# Side-chain swaps in a minibinder against a SnoaL-like protein

A helical tyrosine, flanked by aspartate, arginine and glutamine, gave the binding site a distinctive aromatic patch in polar surroundings. It belonged to the target, a SnoaL-like domain-containing protein from Sphingomonadaceae. All structures and binding effects here were computed, not measured.

Target sequence: MATAPQSTGIDRAISADDRWKLHDLVSEHWARVDRISSGCASEFYEADATMRIGALVRDGQTSISEYFADRRNQEDESGRRTRHAISGLVVSATDADACALRFLAVVHAGTGDLPFSSGPPATIADFTATCRRQCDGRWLITDIHAAVIFVGPGAASHAK

Starting 63-residue binder: MPLTEEEKKEYLKEIMEEISKENKNIEFSKEDFNAYMIIFKYLNDLESKEEAKKIVKKYLFRL

Here is the predicted structure of the unmutated complex.
Amino acid sequence: MATAPQSTGIDRAISADDRWKLHDLVSEHWARVDRISSGCASEFYEADATMRIGALVRDGQTSISEYFADRRNQEDESGRRTRHAISGLVVSATDADACALRFLAVVHAGTGDLPFSSGPPATIADFTATCRRQCDGRWLITDIHAAVIFVGPGAASHAK
Amino acid sequence: MPLTEEEKKEYLKEIMEEISKENKNIEFSKEDFNAYMIIFKYLNDLESKEEAKKIVKKYLFRL
């Protein structure tokens, strides 16, 4: 073994490549939710992944996929669209193939024709997640949690 | 006949209990109660438990 033994056996630090992959994962996940890109955000979850978003609890990728489908159906009925402004992504190694993520989401929502009238965010939430590296080098979410920190007036818009 | 603050609190407790019985994928916390009370404060013309329950269900997808 001619290389440094630490770099080939156990990697306790998240590599620069892993950090870019994890950043891309978070960015693409929310791009799919926001309809900026096609596909379902559930593809970024392991089969046994868990989710808690406020009061919503989902166990397993199938149930998580149903959450995103239900969310999209409600948007189709109401015309609501969102943008998740993600910032402050911190990646922390927790095991050789596992990490924790935390980030802030500032959620803007609107309805009708673009461009939407601007206003305070609908919500601001603290996100935490855990991820695992797969054998092919992709990362998948094993758990995700959102804690709502601010609720804006746009969160309450509804049909009377 | 907008709901009073106390009526909003009482109906929200009832609504959360009802929704939890209807759907095991929903687990309300104290933080969720507080979030919905903020939402209800933005709705100064909320007049019934039925309206309040529709709002709680609608904003289960608030992210």
């Amino acid at each position: 073994m001619a290389t440094a033994p630490q770099s080939t056996g156990i990697d306790r630090a998240i590599s620069a490549d892993d950090r870019w992959k994890l950043h891309d994962l978070v960015s693409e996940h929310w791009a799919r939710v926001d309809r900026i890109s096609s596909g379902c955000a559930s593809e970024f979850y392991e089969a046994d992944a868990t989710m808690r978003i406020g009061a919503l609890v989902r166990d397993g990728q199938t149930s998580i996929s149903e959450y995103f489908a239900d969310r999209r159906n409600q948007e189709d009925e109401s015309g609501r669209r969102t943008r998740h402004a993600i910032s402050g992504l911190v990646v922390s190694a927790t095991d050789a193939d596992a990490c924790a993520l935390r980030f802030l989401a500032v959620v803007h929502a609107g309805t009708g024709d673009l461009p939407f009238s601007s206003g305070p965010p609908a919500t601001i939430a603290d996100f935490t997640a855990t991820c695992r590296r797969q054998c092919d080098g992709r990362w998948l979410i094993t758990d995700i949690h959102a804690a709502v920190i601010f609720v804006g007036p746009g969160a309450a818009s509804h049909a009377k | 006949m907008p709901l009073t603050e106390e009526e909003k609190k009482e109906y929200l407790k009832e609504i959360m209990e009802e929704i939890s019985k209807e759907n095991k994928n929903i687990e309300f916390s104290k933080e969720d109660f507080n979030a919905y009370m903020i939402i209800f404060k933005y709705l100064n013309d909320l007049e019934s438990k039925e309206e309040a329950k529709k709002i709680v269900k609608k904003y289960l997808f608030r992210l």

That tyrosine, target Tyr67, met binder Phe61, while binder Leu63 rested against target Ile53, Thr123, Ala125 and Phe127. The binder loop carrying Asn25 and Glu27 made backbone hydrogen bonds with target Val57 and Ala55, and the binder's second helix lay against target Val151. Each variant was built on the best design so far, called the template.

## Leu60Phe + Arg62Met

The predicted interaction of this variant kept about the strength of the template. Binder Phe60 touched target Leu56 as leucine had. Met62 settled against target Arg80 and His158 and bonded to Arg80 through its backbone, where arginine had only grazed it. These contacts brought no clear advantage, and the template stayed.

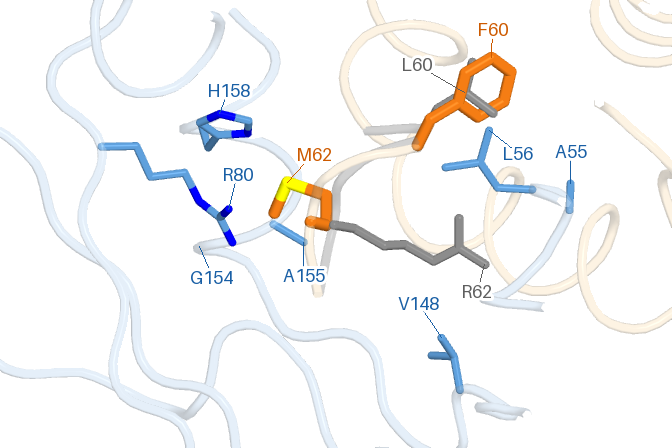
Arg62Met and Leu60Phe, with old side chains gray, new ones orange, and target residues including Leu56, Arg80 and His158 blue. The close-ups each come from a single predicted structure, whose polar contacts are dashed; some don't hold up in repeat predictions, and the text doesn't count them.

## Asn25Tyr + Asp32Leu + Ile55Tyr + Tyr59Glu

Predicted affinity after these swaps turned out far lower. The original binder residues had touched target Val57, Arg58, Ala55, His158 and Ala155. The variant could not be placed reliably on the target, so no new contacts could explain the loss.

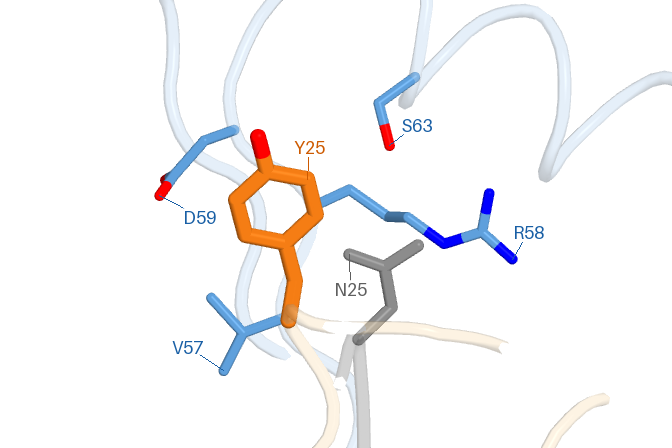
Asn25Tyr beside target Val57, Arg58, Asp59 and Ser63.

## Asn25Glu + Ile38Ala

Computationally, this binder bound far less favorably than the template. Alanine removed most of the side chain that had covered target Val151, plausibly costing hydrophobic contact. However, the model found no dependable arrangement, and neither swap was tested alone.

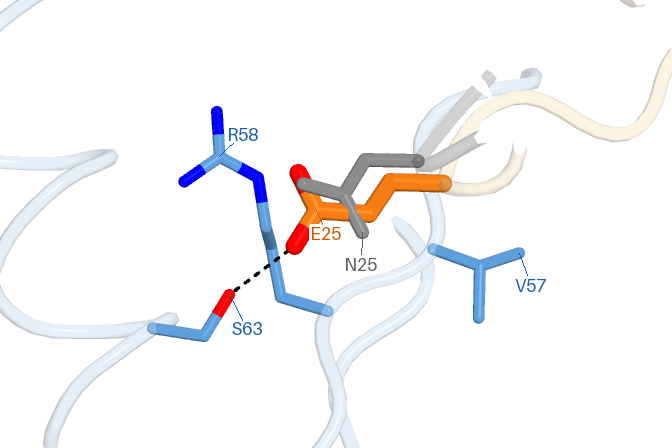
Asn25Glu near target Val57, Arg58 and Ser63.

## Leu60Gln + Phe61Ala

In this variant, modelled recognition of the target was far poorer. Binder Phe61 had nestled among target Leu56, Tyr67, Asp70, Arg71 and Gln74. Alanine scarcely reached that patch, and Gln60 only brushed Leu56. The loss of nonpolar packing at these neighboring positions was the likely cause.

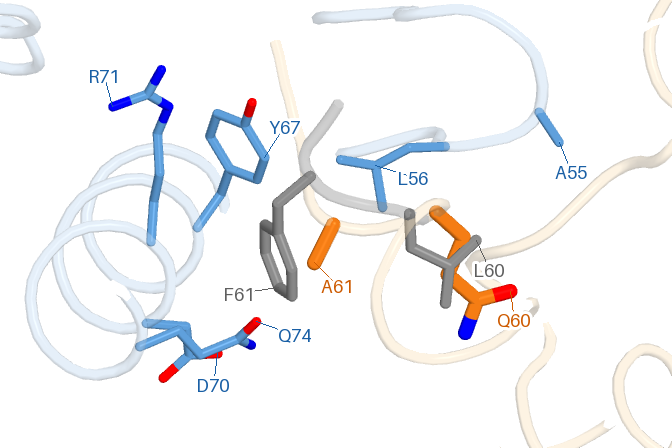
Phe61Ala and Leu60Gln with target Leu56, Tyr67, Arg71 and Gln74.

## Asp32Gln + Leu43Phe

With these swaps, the predicted verdict was severe impairment. Binder Asp32 had rested on target Ala55, and Leu43 on target Ala156 and His158. No trustworthy complex emerged, leaving it unclear whether the lost charge or the added bulk mattered.

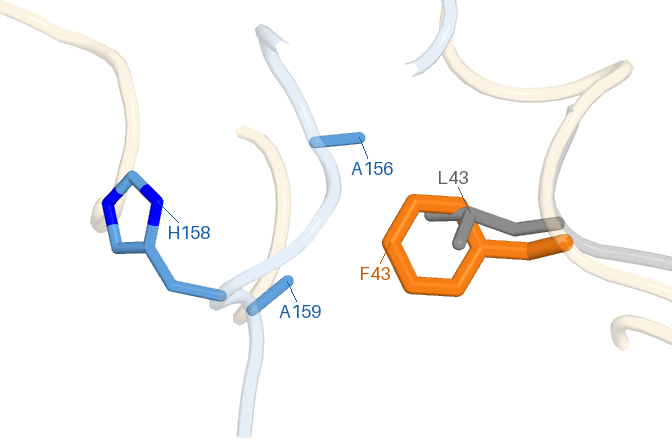
Leu43Phe beside target Ala156, His158 and Ala159.

## Ala35Leu + Asp45Glu

Computed binding deteriorated against the template. Binder Leu35 reached target Val148, whereas alanine had only skimmed Val151, and Glu45 lost a marginal contact with target Lys160. The contacts did not explain the decline.

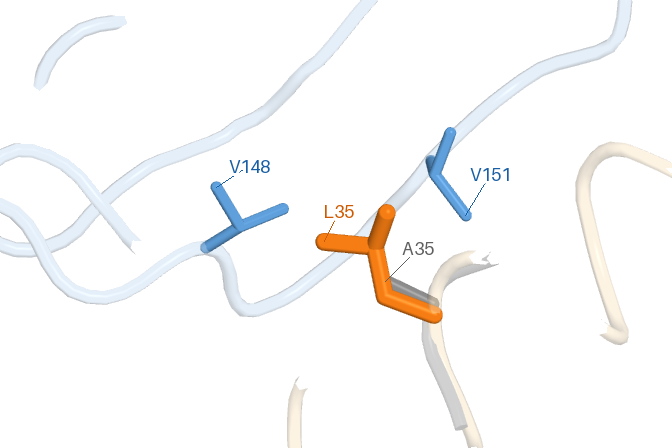
Ala35Leu with target Val148 and Val151.

## Phe28Leu + Phe61Tyr

The modelled interaction lost strength. Binder Leu28 still touched target Ala55, and Tyr61 kept the phenylalanine's neighbors while adding a hydrogen bond to target Arg58. Partly burying a hydroxyl may have cost more than that bond returned, or the smaller Leu28 may have supported its loop less well.

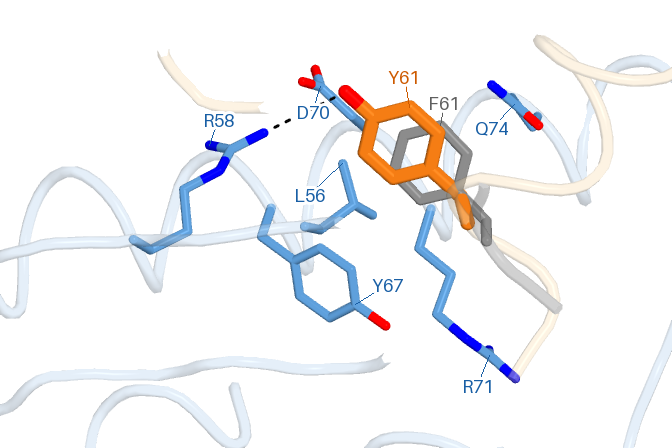
Phe61Tyr among target Leu56, Arg58, Tyr67 and Arg71.

## Asn25His + Leu43Asn + Lys58Asp + Arg62Met

Predicted affinity turned out higher, and this variant became the template. Binder Met62 lay against target Val148 and bonded through its backbone to Thr123, while binder Leu63 also reached Val148. His25 and Asp58 kept their predecessors' partners, and Asn43 left the interface. A better-seated binder tail was a plausible explanation, although no single swap could be credited.

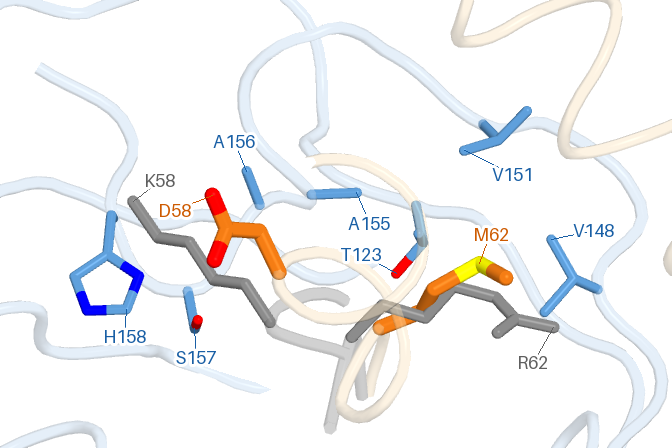
Arg62Met and Lys58Asp near target Thr123, Val148 and His158.

## Ile19Leu + Glu27Lys

Computationally, this binder bound more favorably, and both swaps were carried forward. Binder position 19 had no lasting target contact before or after. Lys27 gave up the salt bridge to target Arg52 but kept the backbone bonds to Arg52 and Ala55. The tail gained some packing, yet the local contacts offered no clear reason for the improvement.

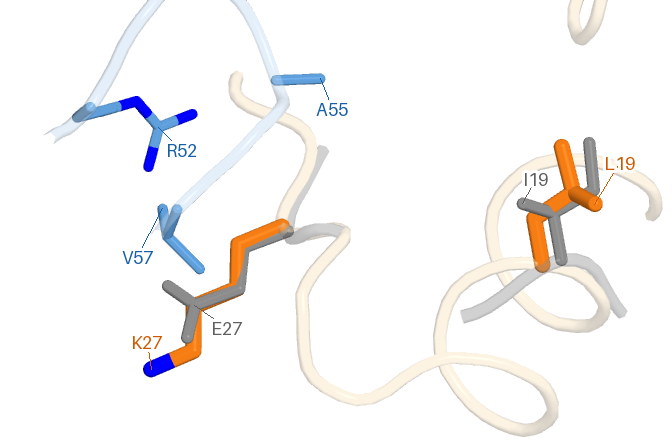
Glu27Lys and Ile19Leu, shown with target Arg52, Ala55 and Val57.

## Lys24Ser + Ile26Trp + Tyr42Met + Phe61Trp

Predicted recognition was far poorer than in the template. Binder Trp61 gained backbone bonds but lost target Leu56, and Met42 lacked the tyrosine's bond to target Val151. Positions 24 and 26 remained peripheral, while binder His25 lost its side-chain bond to target Val57. The larger ring at 61 may have fitted badly, among several possible causes.

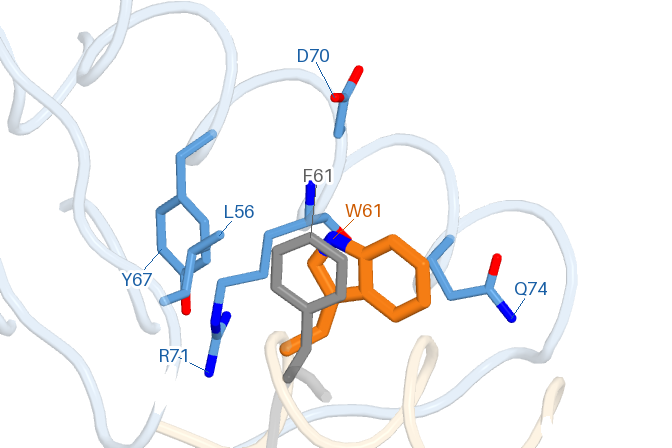
Phe61Trp among target Leu56, Tyr67, Asp70, Arg71 and Gln74.

## His25Ala + Tyr42Ile

The computed verdict for this pair was a large impairment. Binder Ala25 kept its backbone pairing with target Val57, but lost the histidine's side-chain bond there and its contact with target Arg58. Ile42 stayed on target Gly152 and Pro153 without bonding to Val151. Either swap could have loosened the interface.

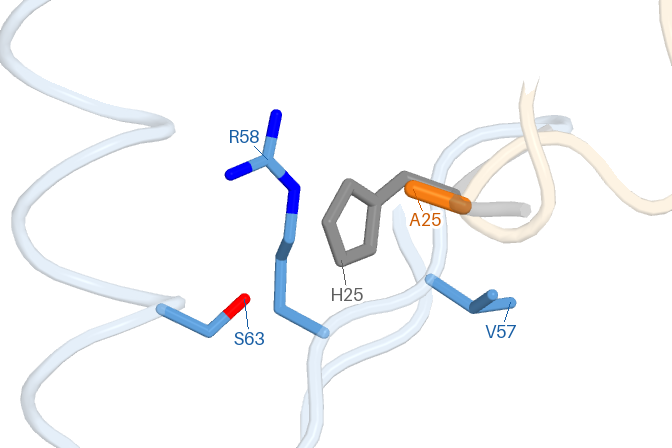
His25Ala beside target Val57, Arg58 and Ser63.

## Tyr59Phe + Leu63Phe

Modelled binding deteriorated. Both new binder rings found additional hydrophobic partners, but Phe59 lost the hydrogen bond to target Pro153, and Phe63 lost the backbone bonds to target Arg71 and His84. The wider packing apparently failed to repay those polar interactions.

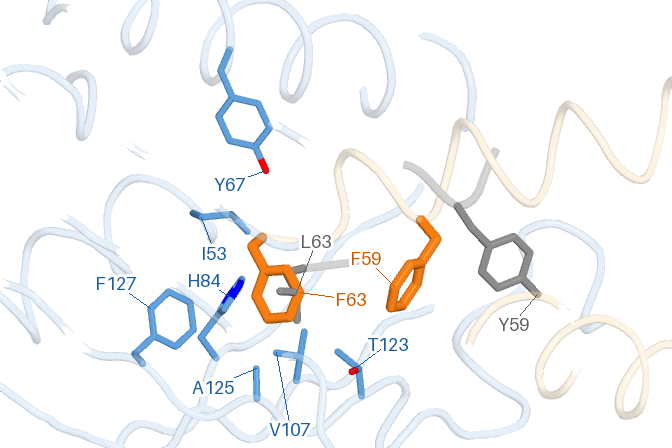
Leu63Phe and Tyr59Phe with target Ile53, His84, Thr123 and Phe127.

## Lys27Glu + Asp32Pro + Phe61Gln + Leu63Ala

The predicted interaction lost much of its strength, and the binder shifted on the target. Binder Gln61 retained only target Gln74, while Ala63 gave up the leucine's hydrophobic contacts. Glu27 regained a salt bridge to target Arg52, but Pro32 lost the one aspartate had been making. Stripping the tail of nonpolar surface probably hurt, and proline may also have disturbed the second helix.

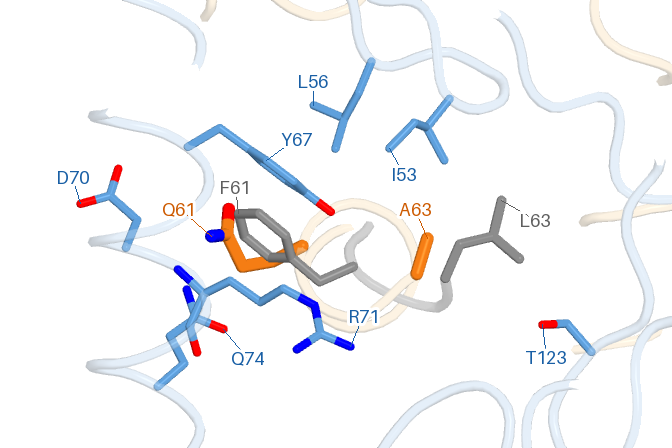
Leu63Ala and Phe61Gln near target Ile53, Tyr67, Gln74 and Thr123.

## Glu31His + Tyr42Leu

Predicted affinity turned out higher, making this the new template. Binder His31 donated a hydrogen bond to the backbone of target Val148, where glutamate had made no stable contact. Leu42 kept only target Gly152, so the tyrosine's bond to Val151 was dispensable here. The new histidine bond may have outweighed that loss, though the swaps were not separated.

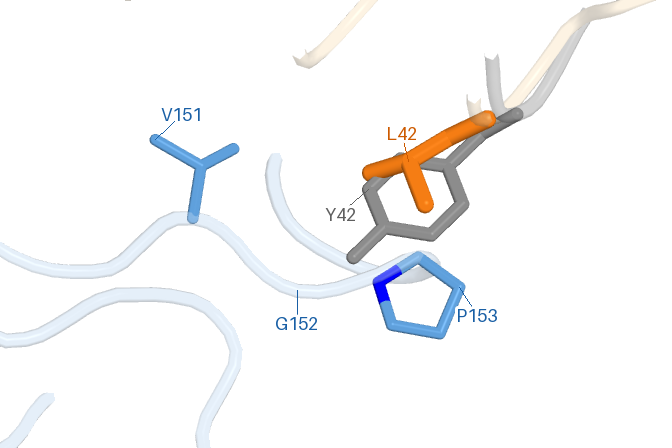
Tyr42Leu beside target Val151, Gly152 and Pro153.

## Ile26Phe + Phe28Ile

Computationally, this binder bound less favorably than the template. Binder Phe26 gained packing against target Ala55 and Leu56, but Ile28 lost Ala55. Farther away, binder Met62 and Leu63 both lost packing against target Thr123, suggesting that changes in the loop could unsettle the tail.

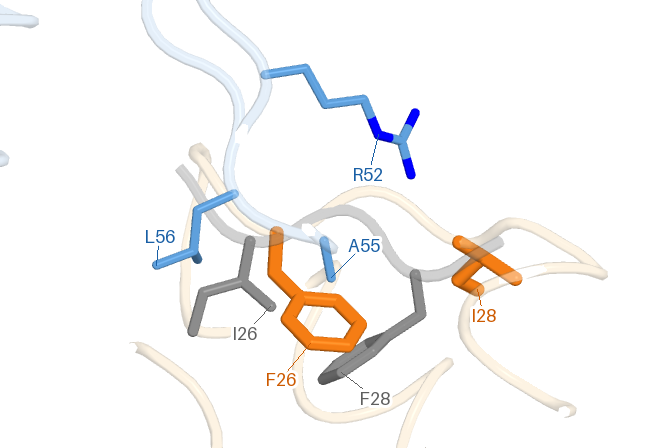
Ile26Phe and Phe28Ile with target Arg52, Ala55 and Leu56.

## His25Asn + Met62Ile

Modelled recognition was poorer in this variant. Binder Asn25 lacked the histidine's side-chain bond to target Val57. Ile62 kept target Val148 but traded packing on Thr123 and Ala155 for Val151, and binder Leu63 lost target Ala146 and Val148. Branched isoleucine may have suited this space less than flexible methionine.

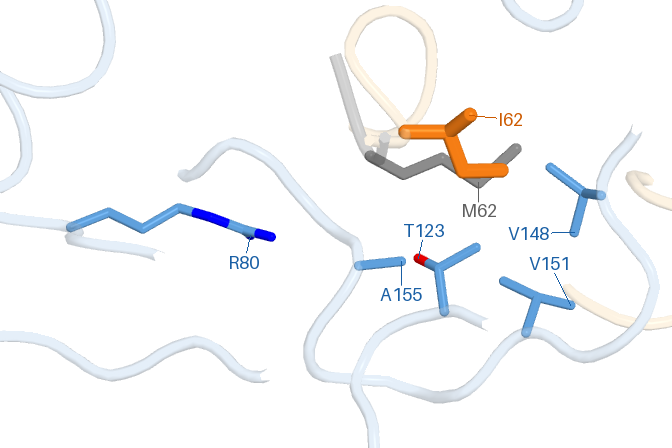
Met62Ile among target Thr123, Val148, Val151 and Ala155.

## Leu60Phe + Phe61Tyr

With these swaps, the predicted verdict was severe impairment. Binder Phe60 stayed on target Leu56, but Tyr61 lost it, and binder Met62 lost its backbone bond to target Thr123. Leu60Phe had been tolerated earlier in different company, which cast suspicion on the tyrosine or on crowding between adjacent rings.

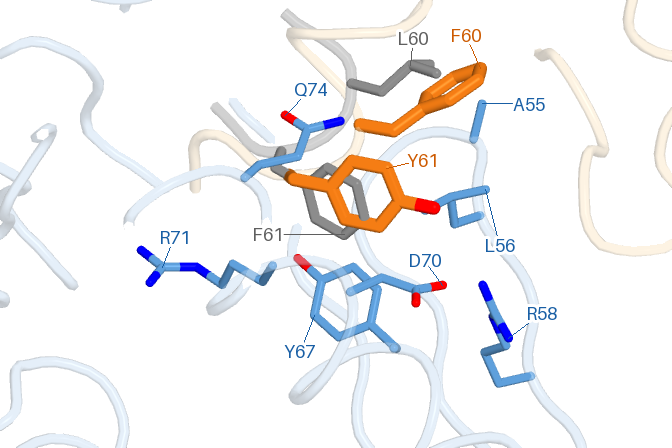
Phe61Tyr and Leu60Phe near target Leu56, Tyr67 and Arg71.

## The resulting design

The best design was the Glu31His + Tyr42Leu variant, which also carried Ile19Leu + Asn25His + Glu27Lys + Leu43Asn + Lys58Asp + Arg62Met. It was predicted to bind far better than the starting binder, with a confidently modelled interface.

Final sequence: MPLTEEEKKEYLKEIMEELSKENKHIKFSKHDFNAYMIIFKLNNDLESKEEAKKIVKDYLFML

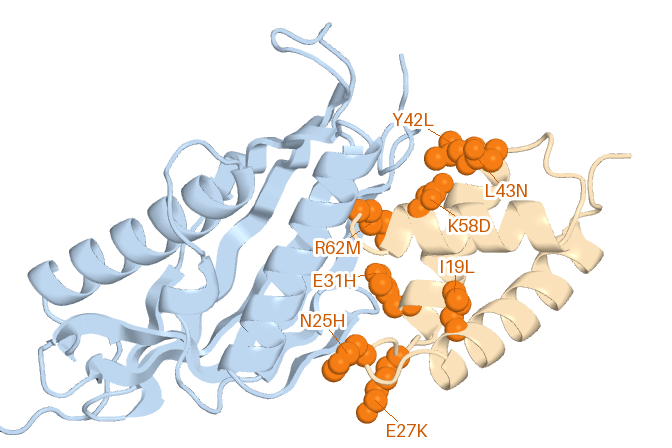
The final complex, with the target pale blue, the binder pale orange, and side chains that differ from the start as orange spheres.

## What this target wants from a binder

The predictions favored a hydrophobic binder tail of a particular shape: Leu60 on target Leu56, Phe61 against the target's Tyr67 patch, Met62 on target Thr123 and Val148, and Leu63 beside target Ile53 and Ala125 with its backbone free to hydrogen-bond. Every variant replacing Phe61 or Leu63 fared worse, whether the replacement was smaller or larger, although each carried other swaps.

Elsewhere, they favored hydrogen bonds to the target's backbone, from binder His25 to Val57, His31 to Val148 and Tyr59 to Pro153. Binder position 27 needed no acidic side chain and kept its backbone pairing as lysine, while Asp32 supplied a salt bridge to target Arg52. Binder Phe28 covered target Ala55, Ile38 and Ile39 covered target Val151, and leucine sufficed at position 42.

The predictions argued against small or polar residues at binder position 61, larger rings at 61 or 63, and extra packing gained at the expense of established hydrogen bonds.